# An antibody Fv against a bacterial VRR-NUC domain

A loop phenylalanine, flanked by acidic and basic residues and lying near a helix, marked the binding site on this bacterial VRR-NUC domain-containing protein. All structures and binding effects described here were computed, and none was measured.

Target sequence: MASQKHQFIVGLVIKKIRQAGYEITAVDGKYPGLLGDKLPTPPTVLRHRPDVVGINEAGQVCIGEAKTEEDAFSKRTIEQIDDFSMLELNGFLCELTIGVPADIKTAFVSLLRSYGFISRKNINVFYVPSEIISDKTTKF

Starting Fv: VH: EVQLQQSGTVLARPGASVKMSCEASGYSLTGYSLHWVKQRPGQGLEWIGAIDLESLKTSYIQKFKGKAKLTAVTSTTSVYMELSSLTNEDSAVYYCTLIDNRHGNYYWGQGTLVTVSA VL: EIVLTQSPVTLSVTPGDSVSLSCRASRDVHHQLHWFQQTSHESPRLLIKYGPLRASGIPSRFSGSGSGTDFTLSINSVETEDFGMYFCQQSEDDAYTFGGGTKLEIK

Backbone model:
Amino acid sequence: MASQKHQFIVGLVIKKIRQAGYEITAVDGKYPGLLGDKLPTPPTVLRHRPDVVGINEAGQVCIGEAKTEEDAFSKRTIEQIDDFSMLELNGFLCELTIGVPADIKTAFVSLLRSYGFISRKNINVFYVPSEIISDKTTKF
Amino acid sequence: EVQLQQSGTVLARPGASVKMSCEASGYSLTGYSLHWVKQRPGQGLEWIGAIDLESLKTSYIQKFKGKAKLTAVTSTTSVYMELSSLTNEDSAVYYCTLIDNRHGNYYWGQGTLVTVSA
Amino acid sequence: EIVLTQSPVTLSVTPGDSVSLSCRASRDVHHQLHWFQQTSHESPRLLIKYGPLRASGIPSRFSGSGSGTDFTLSINSVETEDFGMYFCQQSEDDAYTFGGGTKLEIK
Repeated sequence: MASQKHQFIVGLVIKKIRQAGYEITAVDGKYPGLLGDKLPTPPTVLRHRPDVVGINEAGQVCIGEAKTEEDAFSKRTIEQIDDFSMLELNGFLCELTIGVPADIKTAFVSLLRSYGFISRKNINVFYVPSEIISDKTTKF
Repeated sequence: EVQLQQSGTVLARPGASVKMSCEASGYSLTGYSLHWVKQRPGQGLEWIGAIDLESLKTSYIQKFKGKAKLTAVTSTTSVYMELSSLTNEDSAVYYCTLIDNRHGNYYWGQGTLVTVSA
Repeated sequence: EIVLTQSPVTLSVTPGDSVSLSCRASRDVHHQLHWFQQTSHESPRLLIKYGPLRASGIPSRFSGSGSGTDFTLSINSVETEDFGMYFCQQSEDDAYTFGGGTKLEIK
């Protein structure tokens, strides 16, 4: 089950992916303020189910993931980053967008470096300030 | 809420086998595995092996391959460890621990004391 | 199998002291290193996971640092309930291993 913090970060991931020119085709959970109610849950991709899937006009796929302090460092997270950033679909390498709390930025960058993910140009990480997360005035 | 209950104290003779249980409640099967840990009196913690509760895949440290056997009953969330060919070196407390692999949380049973004596 | 070497073996301190416990891995475990406390004859308790992250309900006087092969557990201002055994444990390999432990005892 997704926490409220996780759901909030997924909402920001959706916004980032759309700003990059992707149409969202699947999402885990409901985001009626952003997407309406009719999108399917994403399928399992390789080993894991992504939070968000989008596609652009060229047919390139973007995968979105939200992480929290509680799950960002798990072996599941390492597998998701590896799988989703190496996936080729429709003749394109998939883009991977990850939203992470800013409070753990230093440790998360260390994680990415230790597994060699820092060199993968299709991994896009953005950091969410804690004051935005703790302020519940933003709704999706 | 996750709760683990282990089976009671075992008195066994050398060369026998023992089968102990760990019953877990309050969790879903996805992303969980159940692990076993040995602790001899006055000694540290020694990992034995694990069973993934969704796939039933097992792993063991080399020392316990052929010595310990992990099985699970999927409908009741019960996990069993069988130790074979018991010696005095097997006298220990055996803990089960349920691990949430998505979040890295550990939930421990109370331990099962096994005493092997002639 | 990955060997974890803890030091010191024993640490004798007075309540209020601050201490650091070391765990060194024989191979790169990245951030898959966790710390457990065991007091008296109780089951182990998770303190720190993945190098720096406190487990739920763990007091802020406990902190973890390090990655790769060198890890540290720090206790700022030791309290009387903190005395006992401390173990590190790696989850990088399918076969998990524990360190030999550090005993924190009252001076």

Antibody residues are labelled VH or VL and numbered sequentially along each chain; unlabelled residues belong to the target. Each candidate was built on, and compared with, the best design so far, called the template.

## CDR-L3 and Lys75

Alanine in place of VL Ser91 gave tighter computed binding. Both residues hydrogen-bonded to Lys75 through their backbone, so the serine hydroxyl appeared dispensable, although the contacts did not explain the gain. This candidate became the template.

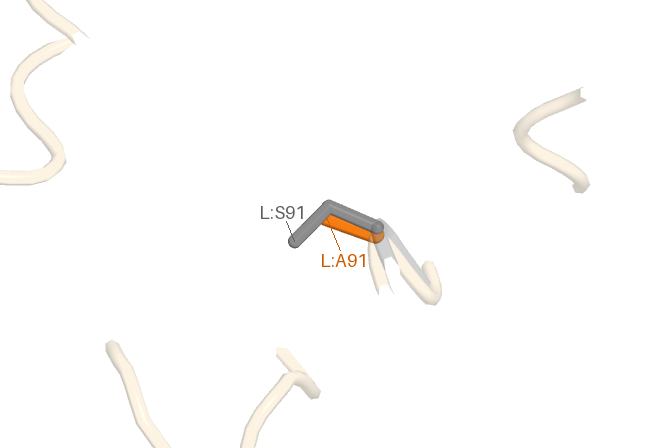
Alanine in place of VL Ser91, with the old side chain gray and the new one orange; target residues, blue in other close-ups, are too distant to be drawn. Each close-up shows one of several predicted models, with close polar atoms joined by dashes; the description keeps to bonds found in a majority of the models.

## Aromatic positions in CDR-L1, CDR-L2 and CDR-H3

With tyrosine in place of VH His103 and phenylalanine in place of VL His31, the Fv was predicted to bind worse. The tyrosine lay against Glu70 and Asp71, as histidine had. The phenylalanine still touched Ser110 and Leu111 but could not make histidine's hydrogen bond to Ser110. A new bond from VL Glu92 to Tyr115 evidently did not compensate, and neither mutation was kept.

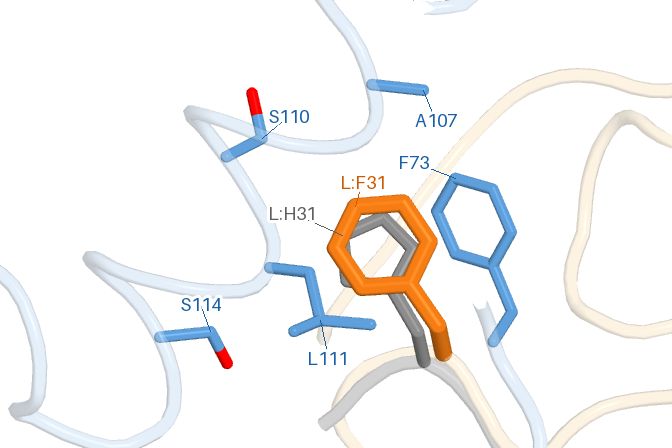
Phenylalanine in place of VL His31, shown with Phe73, Ala107, Ser110 and Leu111.

Phenylalanine in place of VL His31, on its own, severely undermined the modelled interaction. No reliable pose emerged, so its contacts could not be read. The histidine's bond to Ser110 may have mattered in this template, which was retained.

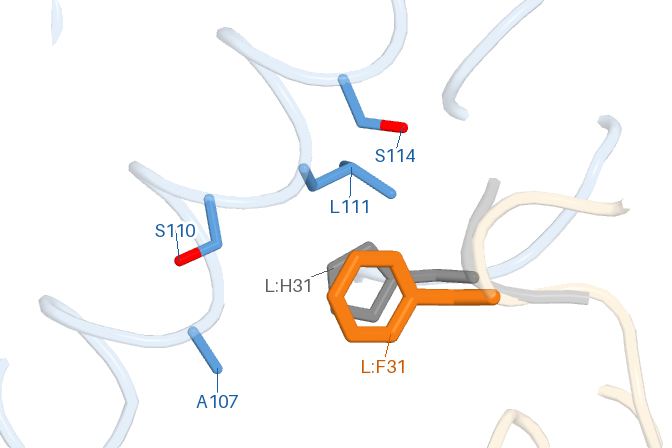
Phenylalanine in place of VL His31, near Ala107, Ser110, Leu111 and Ser114.

Tryptophan in place of VL Tyr50 looked like a downgrade in silico and was set aside. The larger ring kept the contacts with Phe73 and Ser74 and also reached Glu70 and Asp71. Covering acidic residues without a new hydrogen bond may have cost more than the extra packing returned.

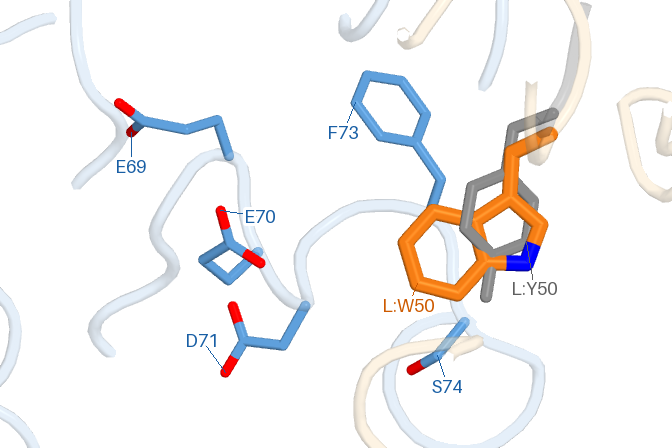
Tryptophan in place of VL Tyr50, beside Glu70, Asp71, Phe73 and Ser74.

For tyrosine in place of VH His103 alone, the computation gave weaker binding, and the histidine stayed. Both rings rested on Glu70 and Asp71. Histidine, smaller and able to carry a positive charge, plausibly suited this acidic pair better.

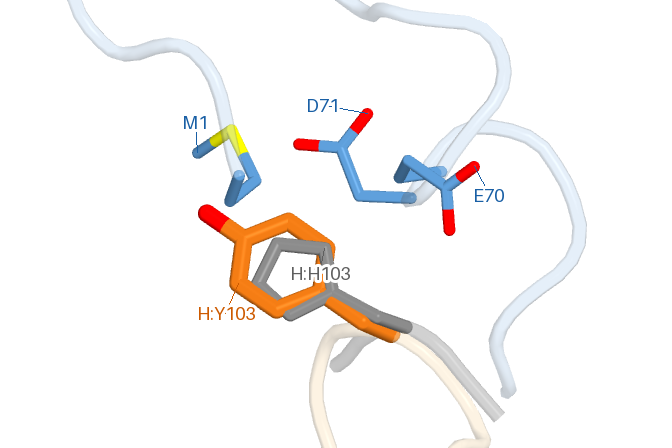
Tyrosine in place of VH His103, with Met1, Glu70 and Asp71.

The candidate with tryptophan in place of VL His30 was predicted to bind far worse and was dropped. Histidine had sat against Ser114 and Tyr115, whereas the variant could not be placed with confidence. The indole may have been too bulky for this stretch of helix.

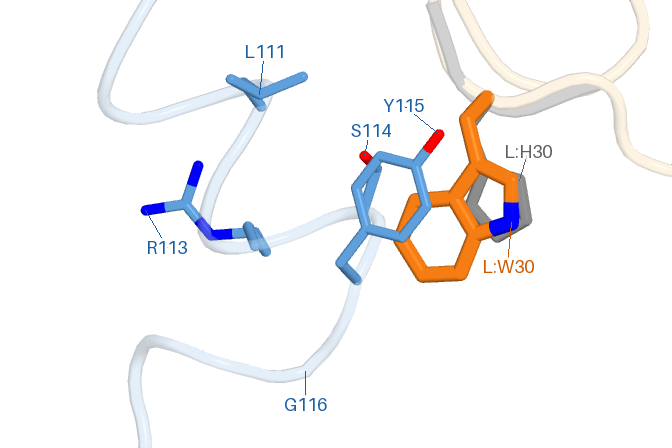
Tryptophan in place of VL His30, overlaid on the template's pose near Leu111, Ser114 and Tyr115.

## The Phe73 surface and neighbouring CDR-L3

Aspartate in place of VH Asn101, together with phenylalanine in place of VL Pro52, reinforced the modelled interaction. The aspartate only grazed Ser74, like the asparagine before it. Proline had scarcely reached Ala107, but phenylalanine packed against Phe73, Ile104 and Ala107, while VL Leu53 lost contact with Phe73 and VL Glu92 gained a hydrogen bond to Tyr115. Covering this hydrophobic patch was the likelier source of the gain, though neither mutation was tested alone. Both entered the template.

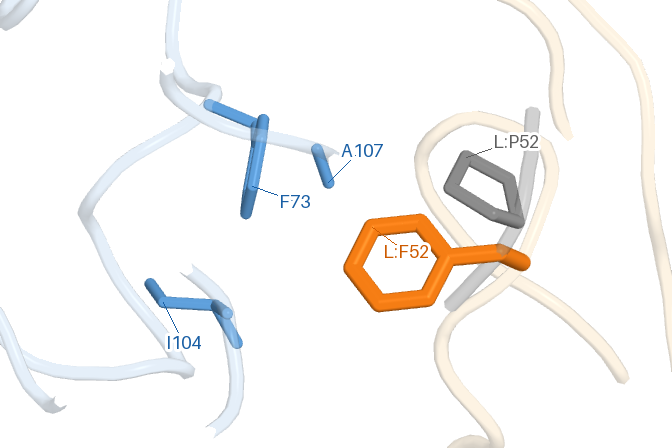
Phenylalanine in place of VL Pro52, with Phe73, Ile104 and Ala107.

A candidate combining phenylalanine in place of VL His31, tryptophan in place of VL Tyr50 and arginine in place of VL Ala91 emerged in silico as an upgrade. VL Phe31 added Phe73 and Ala107 to histidine's contacts with Ser110 and Leu111. VL Trp50 stayed on Phe73 and Ser74 and donated a hydrogen bond to the Glu70 backbone, and VL Leu53 came to rest on Glu70. VL Arg91 preserved the backbone bond to Lys75.

Both aromatic mutations had lowered predicted binding singly in the earlier template, so their value probably depended on context, perhaps on closing around Phe73 alongside VL Phe52. No single mutation could be credited, and all three were carried forward.

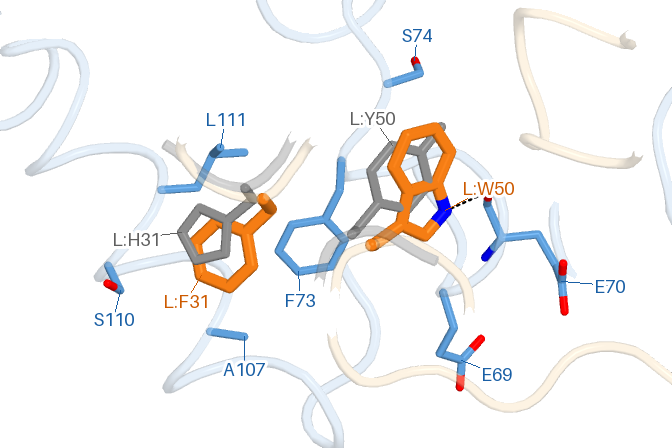
Phenylalanine in place of VL His31 and tryptophan in place of VL Tyr50, with Glu70, Phe73, Ser74, Ala107, Ser110 and Leu111.

Lysine in place of VH Arg102, histidine in place of VL Phe31 and tyrosine in place of VL Trp50 together gave much weaker computed binding. Lysine, like arginine, lay against the similarly charged Arg76. Histidine bonded to Ser110 but gave up Ala107 and Leu111, tyrosine lost the bond to the Glu70 backbone, and VL Leu53 left Glu70. These losses suggested that the two reversions mattered, although the lysine could have contributed. The template was unchanged.

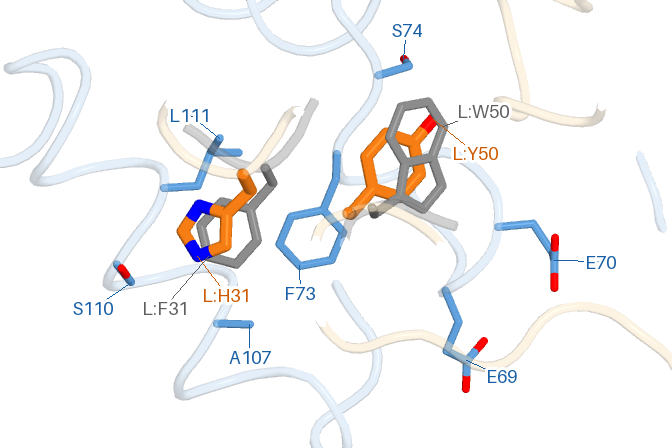
Histidine in place of VL Phe31 and tyrosine in place of VL Trp50, with Glu70, Phe73, Ala107, Ser110 and Leu111.

With histidine in place of VL Arg91, the Fv was expected to bind worse, so arginine was kept. The backbone bond to Lys75 dwindled to a marginal contact. VL Phe31 also lost Ala107, VL Phe52 lost Ile104, and VL Trp50 lost its bond to Glu70. Position 91 therefore seemed to influence how the neighbouring loops were seated.

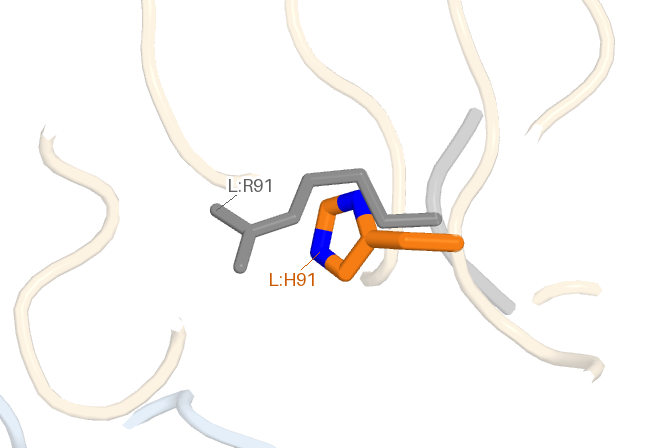
Histidine in place of VL Arg91, with no target residue near enough to be drawn.

## CDR-H3, CDR-L2 and the charged loop

Aspartate in place of VH Arg102, asparagine in place of VL Trp50 and aspartate in place of VL Phe52 greatly undermined the predicted interaction. No dependable pose was found, and the candidate was discarded. An acid might have complemented Arg76, but replacing two rings on Phe73 with small polar groups probably outweighed any benefit.

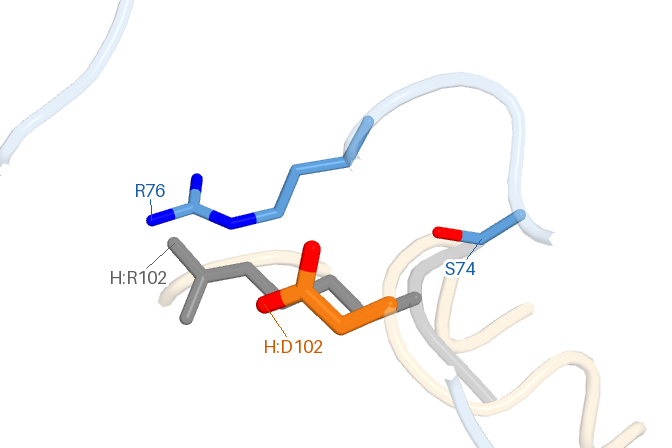
Aspartate in place of VH Arg102, near Ser74 and Arg76.

Glutamine in place of VH Arg102, tryptophan in place of VL Phe52 and isoleucine in place of VL Glu92 amounted to a large downgrade in silico. Glutamine removed the like-charge pairing with Arg76 and bonded to Asp71, and isoleucine kept the backbone bond to Lys75. However, both VL Trp52 and VL Phe31 missed Ala107, and VL Trp50 lost its bond to Glu70. The larger ring may have unsettled the aromatic cluster, but its effect was not isolated. None of these mutations was adopted.

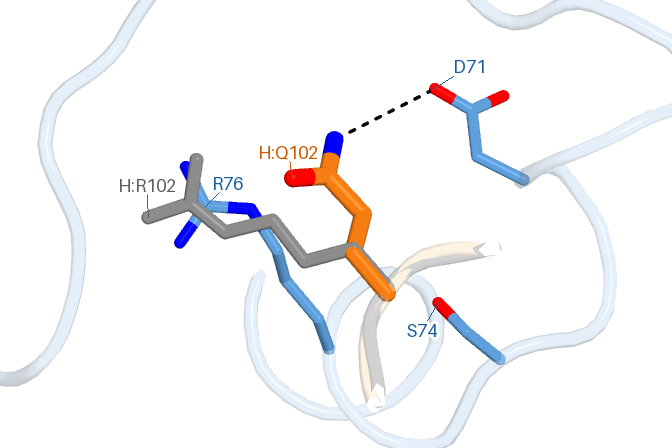
Glutamine in place of VH Arg102, with Asp71, Ser74 and Arg76.

For leucine in place of VL Lys49 with tryptophan in place of VL Phe52, computed binding was far weaker, and the pose was too uncertain to interpret. Leucine could not reproduce the framework lysine's salt bridge to Glu70, and tryptophan may again have fitted the hydrophobic patch poorly. The template stood.

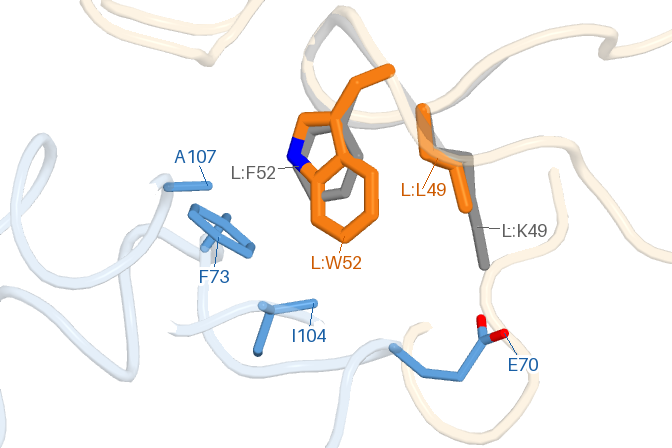
Tryptophan in place of VL Phe52 and leucine in place of VL Lys49, overlaid on the template's pose with Glu70, Phe73, Ile104 and Ala107.

The candidate carrying tyrosine in place of VH His103 and serine in place of VL Arg91 was predicted to bind worse and was not kept. Tyrosine remained on Glu70 and Asp71 and bonded to the Met1 backbone, while VH Arg102 gained a hydrogen bond to His6 and a salt bridge to Asp71. Serine, however, only brushed Lys75. Glu70 lost its links to VL Lys49 and VL Leu53, and its bond to VL Trp50 gave way to simple packing. The VH gains apparently did not offset the VL losses.

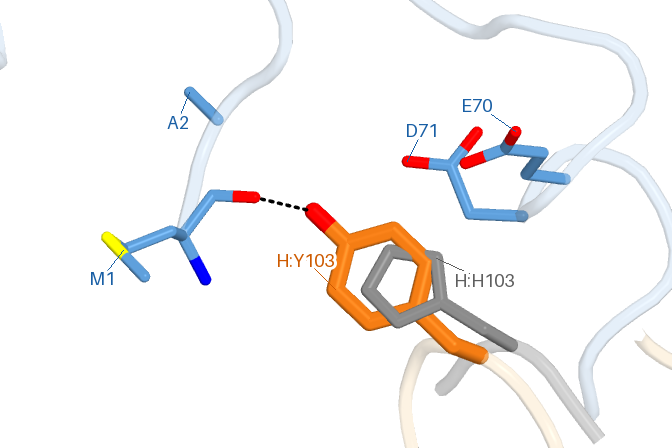
Tyrosine in place of VH His103, with Met1, Ala2, Glu70 and Asp71.

## The whole interface

The best design carried VH Asp101 and VL Phe31, Trp50, Phe52 and Arg91. It was predicted to bind far better than the starting Fv, with a confidently modelled interface.

Final Fv: VH: EVQLQQSGTVLARPGASVKMSCEASGYSLTGYSLHWVKQRPGQGLEWIGAIDLESLKTSYIQKFKGKAKLTAVTSTTSVYMELSSLTNEDSAVYYCTLIDDRHGNYYWGQGTLVTVSA VL: EIVLTQSPVTLSVTPGDSVSLSCRASRDVHFQLHWFQQTSHESPRLLIKWGFLRASGIPSRFSGSGSGTDFTLSINSVETEDFGMYFCQQREDDAYTFGGGTKLEIK

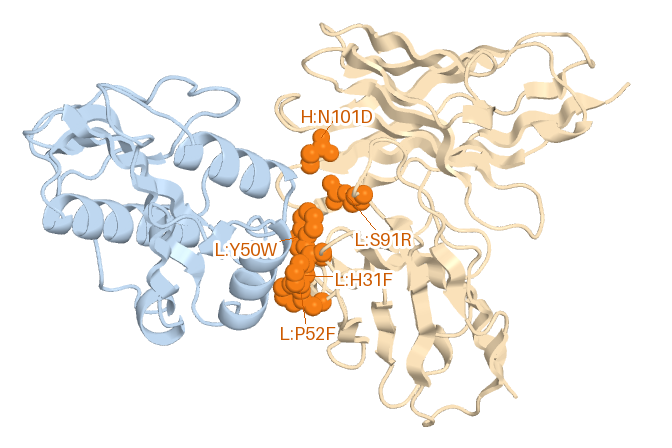
The final complex, with the target pale blue, the Fv pale orange and side chains that differ from the start as orange spheres.

The predictions favored an aromatic cluster around Phe73, with phenylalanine at VL 31 reaching Ala107, Ser110 and Leu111, tryptophan at VL 50 bonding to the Glu70 backbone, and phenylalanine at VL 52 covering Ile104 and Ala107. Polar anchors surrounded it: VL Lys49 paired with Glu70, VL Gln32 bonded to the Phe73 backbone, and the backbones of VL Arg91 and Glu92 held Lys75. Arginine was preferred to histidine at VL 91, and histidine to larger rings at VL 30 and VH 103.

The models disfavored introducing VL Phe31 or Trp50 without the rest of the cluster. They also disfavored every combination that put tryptophan or aspartate at VL 52, removed VL Lys49 or replaced VH Arg102, despite that arginine's proximity to Arg76, although none of those mutations was tested alone.